The target was a DUF1844 domain-containing protein from the Bacteroidota/Chlorobiota group.

Target sequence: MSSQSTLNYGNDSPTIPETTMTDSEKHQILFAQLIASLHAGALQQMGKVKNPQTDAVERNLEQAEFTIDMIDMLAEKTKGNITPEEEKLLSTMVRELKLNYVDEKSKDQKPQ

Starting nanobody, numbered sequentially along the chain: EVQLVESGGGLVQAGGSLRLSCVASGIDRFGFLAAWYRQPPGNERDWVATIVEDFELYADSVKGRFTVSRDNAKNTLYLQMNSLEPEDTATYYCWDFYRQIWGQGTLVTVSS

All structures and binding effects described here were computed and would need confirming by experiment.

The first design carried F32I in CDR1 and was predicted to bind better than the starting nanobody. Phe32 had rested against target Ala36, His39 and Met93, and the smaller isoleucine kept Ala36 and His39. The nanobody shifted, bringing its Trp95 against target Gln33 and letting its Tyr98 hydrogen-bond to target Gln44 and the Lys50 backbone. The benefit may therefore have come from how the whole nanobody was seated. This design became the current lead.

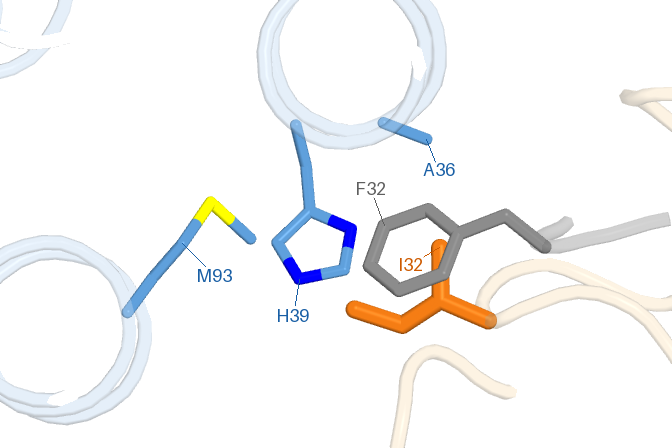
F32I beside target Ala36, His39 and Met93, with the old side chain gray, the new one orange and target residues blue. Dashes in these pictures mark polar contacts in a single prediction; the description keeps to bonds found in a majority of the models.

With the neighboring CDR1 edit L33I, the modelled interaction got weaker. Leu33 had spanned Ala32, Gln33 and Ala36 on a target helix, whereas isoleucine reached only Gln33. The two side chains are isomers, so branching close to the backbone probably fitted this surface less well. Leu33 was retained.

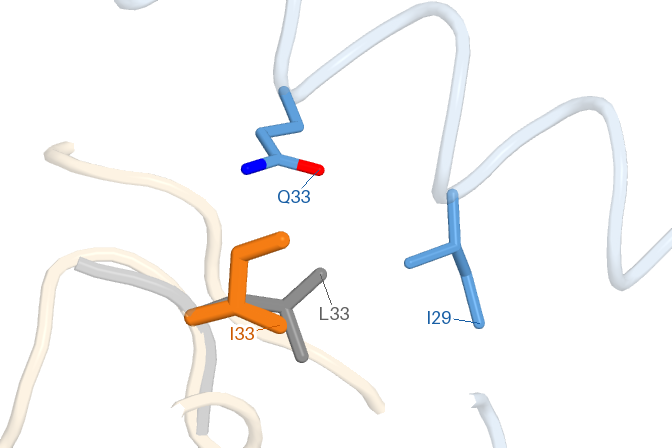
L33I near target Ile29 and Gln33, with the old binder overlaid on the new pose.

F97Y, in CDR3, scored far below the current lead. Phe97 had lain across target Gln33, Ala36 and Ser37. Tyrosine hydrogen-bonded to Gln33 and met target Pro14 but left Ala36 and Ser37, while binder Tyr98 lost its bond to target Gln44. Accommodating the added hydroxyl may have drawn the ring away from its place on the helix.

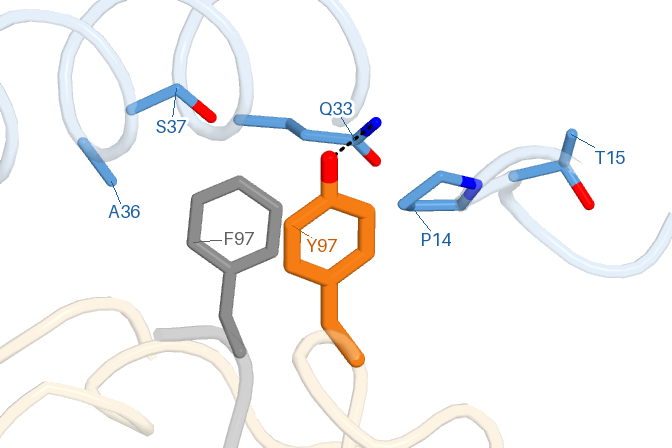
F97Y with target Pro14, Thr15, Gln33, Ala36 and Ser37.

F97K made the nanobody less likely to bind, by the model. Of the target residues under the phenyl ring, lysine kept only Gln33, and binder Leu33 lost target Ala36. A flexible, charged chain was presumably a poor substitute for a flat, nonpolar face over these small helix residues.

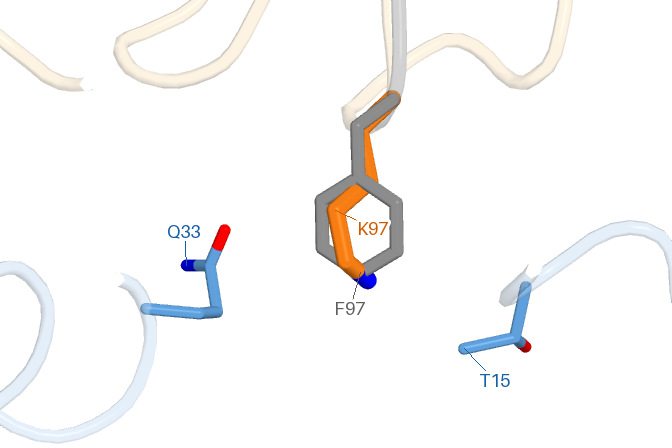
F97K near target Thr15 and Gln33, with the old binder overlaid on the new pose.

The CDR3 edit Y98A was predicted to bind worse than the current lead. Tyr98 had contacted target Ala40 and Pro52 in addition to bonding with Gln44 and the Lys50 backbone. Alanine made no lasting contact, and binder Phe97 slipped off target Ala36 and Ser37, suggesting that the truncation also disturbed the adjacent part of the loop.

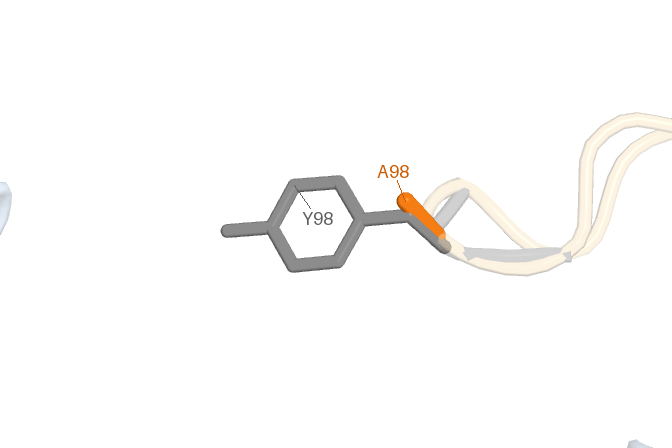
Y98A, with the old binder overlaid on the new pose and no target residue near enough to draw.

A design combining L57F in CDR2 with F97W and Y98F scored below the current lead. Phe57 extended the leucine's contact with target Gln28 to Ile29, Ala32 and Glu85. However, Trp97 exchanged target Ala36 and Ser37 for the loop residues Pro14 and Thr15, and Phe98, lacking the hydroxyl, lost the tyrosine's contacts and only grazed Pro14. The CDR3 losses may have outweighed the CDR2 gains, although this design could not separate them.

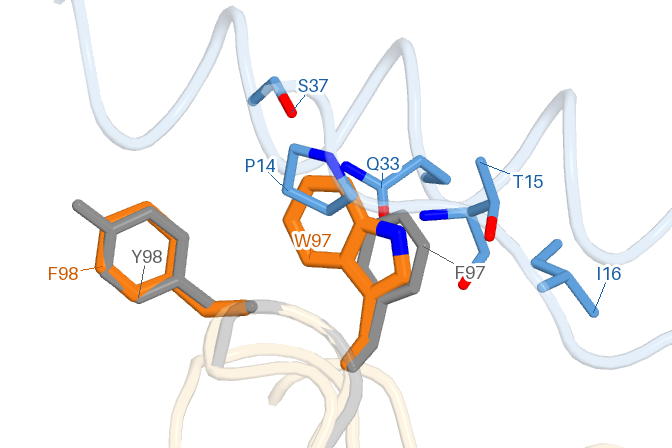
F97W and Y98F near target Pro14, Thr15, Ile16, Gln33 and Ser37, with the old binder overlaid on the new pose.

When G31S in CDR1 and D54E in CDR2 accompanied F97Y, the modelled interaction became much weaker. Binder positions 31 and 54 had no consistent target partner before or after. Tyr97 again bonded to target Gln33 and abandoned Ala36 and Ser37. Because F97Y alone had behaved similarly, it was the likeliest cause.

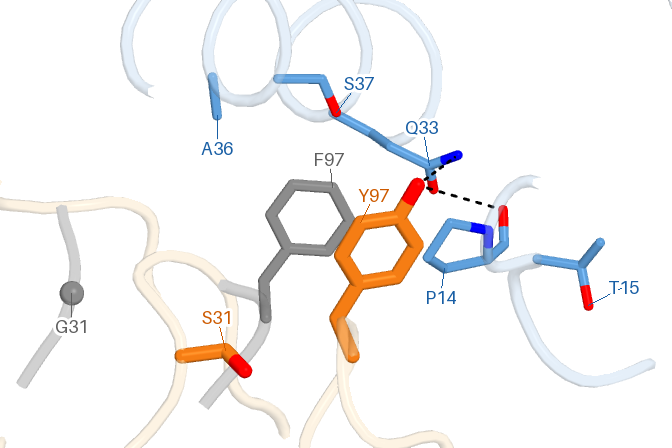
F97Y and G31S with target Pro14, Thr15, Gln33, Ala36 and Ser37.

By the model, F97S left the nanobody far less likely to bind. The short, polar serine merely brushed target Gln33 and apparently could not cover the surface vacated by the ring. In the altered pose, binder Leu33 lost target Ala36, and framework Asp60 lost its backbone hydrogen bond with target Glu25.

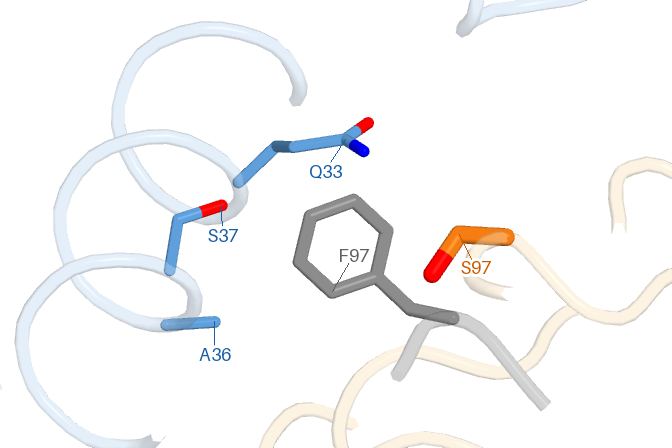
F97S beside target Gln33, Ala36 and Ser37.

F97M scored below the current lead. Methionine preserved contact with target Ala36 and Ser37 but not Gln33, and binder Tyr98 no longer bonded to the backbone of target Lys50. Nonpolar bulk seemed to replace part of the ring's contribution, consistent with a smaller penalty than serine had incurred.

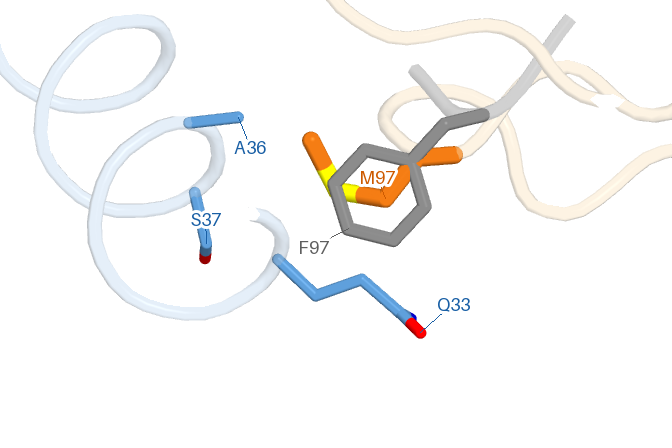
F97M beside target Gln33, Ala36 and Ser37.

Back in CDR1, I32D weakened the modelled interaction. Aspartate gave up the isoleucine's contacts with target Ala36 and His39 without finding a stable partner, and binder Leu33 separated from target Ala32 and Ala36. Stripping water from a carboxylate is costly, which could explain why it did not settle where nonpolar side chains had.

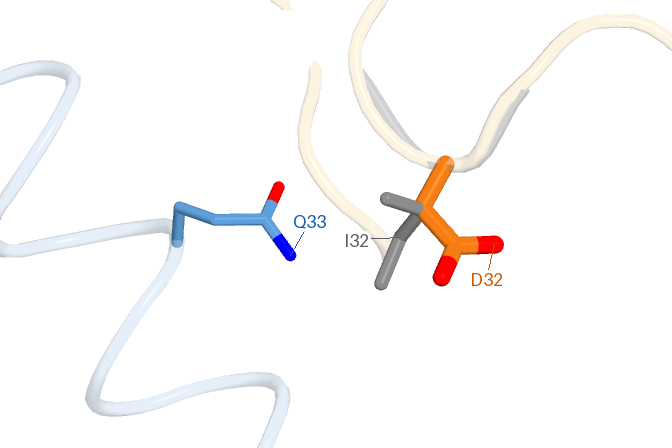
I32D near target Gln33, with the old binder overlaid on the new pose.

The CDR2 edits Y58H and A59E, together with F97L, gave a design predicted to bind far worse. Binder Tyr58 and Ala59 had made only marginal contact with target Glu25, whereas Phe97 had covered Gln33, Ala36 and Ser37. The edited nanobody could not be placed reliably on the target, so its contacts offered no explanation and no single edit could be blamed.

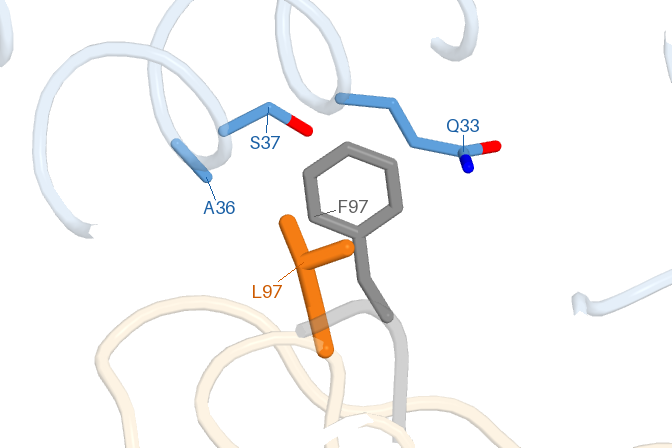
F97L with target Gln33, Ala36 and Ser37.

Combining F55A in CDR2 with F97Y and Y98I produced a design that scored far below the current lead. Phe55 had touched target Glu85, Glu86 and Leu89, of which alanine kept only Leu89. Tyr97 hydrogen-bonded to target Ser37 but lost Ala36, and Ile98 had no persistent contact. Each edit removed something, although F97Y had caused a large drop on its own.

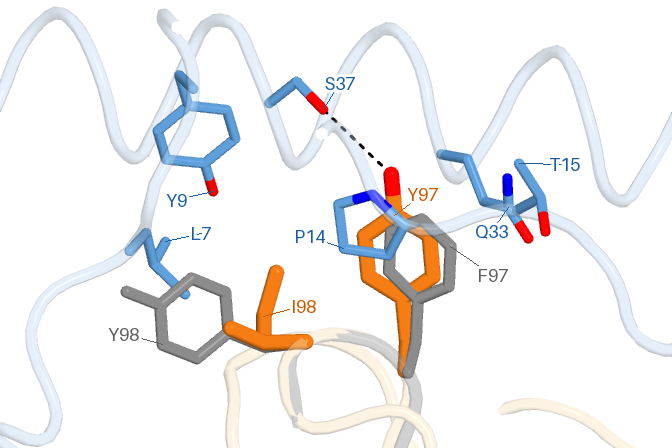
F97Y and Y98I near target Leu7, Tyr9, Pro14, Thr15, Gln33 and Ser37, with the old binder overlaid on the new pose.

L57F alone left the modelled interaction essentially unchanged. The side chain moved from target Gln28 to Glu85, and binder Phe55 gained target Lys88 and Thr92, but binder Tyr98 lost its bond to target Gln44. These changes may have cancelled out. The current lead still carried only F32I.

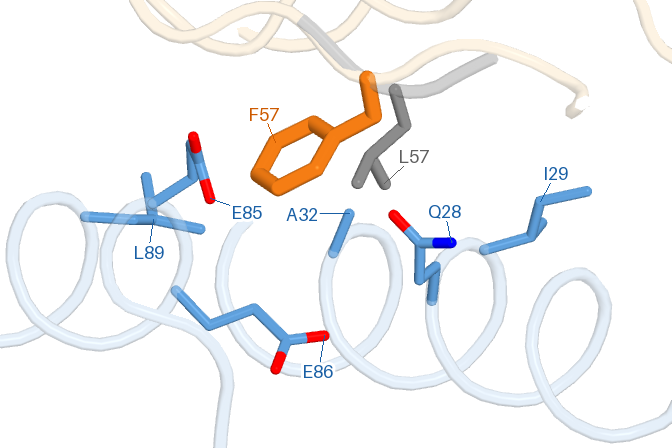
L57F among target Gln28, Ile29, Ala32, Glu85, Glu86 and Leu89.

A design with L33F, F55Y and L57I was less likely to bind, according to the model. Phe33 kept the leucine's partners, Tyr55 traded target Leu89 for a hydrogen bond to Gln28, and Ile57 added target Ile29. Meanwhile, binder Ile32 and Phe97 both lost target Ala36. Poorer nonpolar contact at Ala36 and Leu89 was a plausible cause, but the edits' individual effects were unresolved.

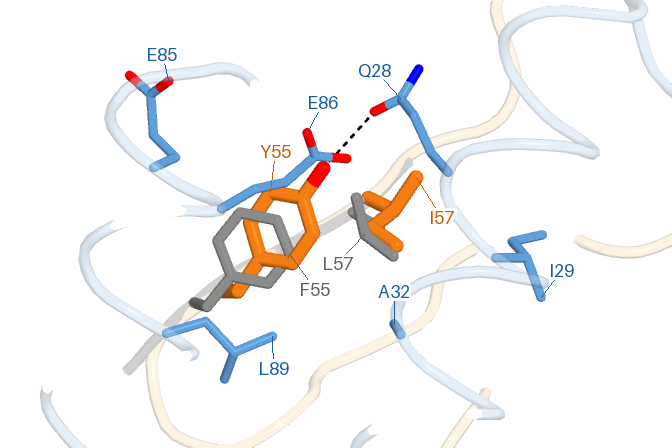
F55Y and L57I among target Gln28, Ile29, Ala32, Glu85, Glu86 and Leu89.

With F55I, the modelled interaction got stronger. Isoleucine retained target Glu85 and Leu89, released Glu86 and added Lys88 and Thr92, suggesting that a compact, branched side chain fitted better along this helix. The accompanying shift brought binder Ile32 and Glu53 against target Met93, although binder Phe97 lost target Ser37 and Tyr98 lost its bond to the Lys50 backbone. F55I joined F32I in the current lead.

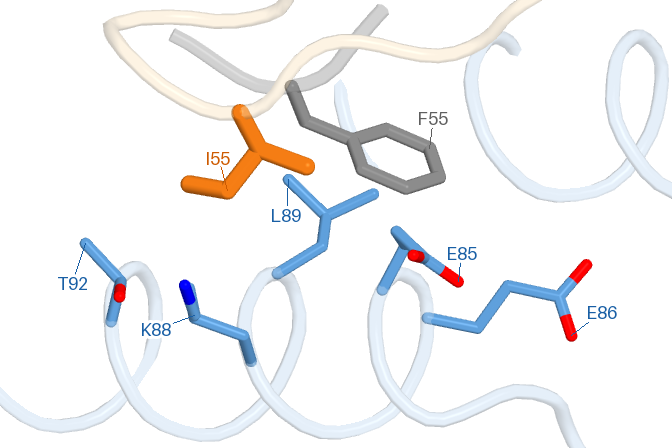
F55I beside target Glu85, Glu86, Lys88, Leu89 and Thr92.

Adding G31S, E53S and Y98E, one in each CDR, gave a design that scored above the current lead. Ser31, like the glycine, made no sustained contact. Glu53 had touched target Met93 while lying near the similarly charged target Glu96. Neutral Ser53 only skimmed Thr92 and Met93 and may have relieved that repulsion. Glu98 kept target Ala40 but lost Pro52, and binder Phe97 regained target Ser37. No edit could be credited individually, and all three were carried forward.

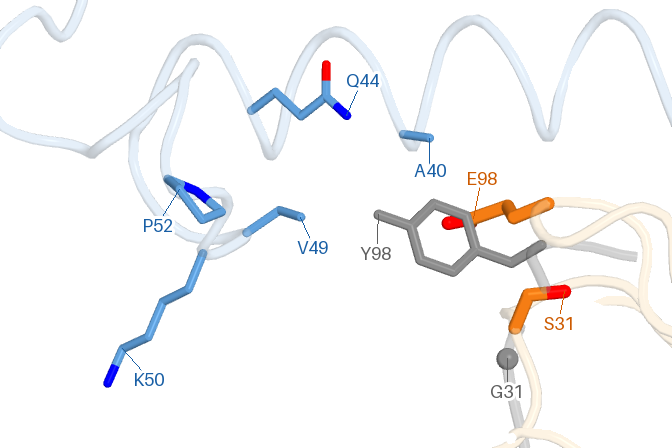
Y98E and G31S with target Ala40, Gln44, Val49, Lys50 and Pro52.

The best design overall thus carried G31S, F32I, E53S, F55I and Y98E. It was predicted to bind far better than the starting nanobody, and its interface was modelled with confidence.

Final sequence: EVQLVESGGGLVQAGGSLRLSCVASGIDRFSILAAWYRQPPGNERDWVATIVSDIELYADSVKGRFTVSRDNAKNTLYLQMNSLEPEDTATYYCWDFERQIWGQGTLVTVSS

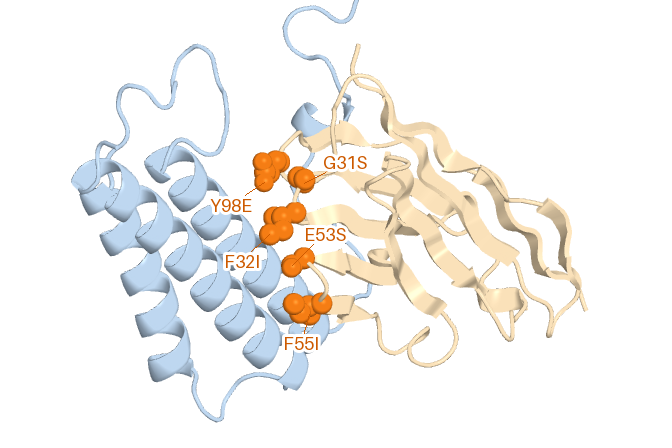
The whole final complex, with the target pale blue, the binder pale orange and side chains that differ from the start shown as orange spheres.

Overall, the predictions favored closely fitting nonpolar side chains against the target's helices. Binder Ile32, Leu33 and Phe97 converged on target Ala36 and together also covered Ala32, Gln33, Ser37, His39 and Met93. Position 97 favored phenylalanine, as every design that replaced it scored lower. Isoleucine was preferred to phenylalanine at positions 32 and 55, with Ile55 lying along target Glu85, Lys88, Leu89 and Thr92 and binder Val52 sharing Leu89. Binder Tyr37, Trp47, Asp60 and Gln100 extended the interface to target Pro17, Met21, Glu25 and Thr15, respectively, but were never varied.

More tentatively, the predictions were compatible with a small, neutral residue at binder position 53, near target Glu96, and with a side chain at 98 that reached target Ala40, as tyrosine and glutamate did. They disfavored aspartate at 32, isoleucine at 33, alanine at 98 and, especially, tyrosine or serine at 97, where even the tyrosine's new hydrogen bond did not appear to compensate for leaving target Ala36.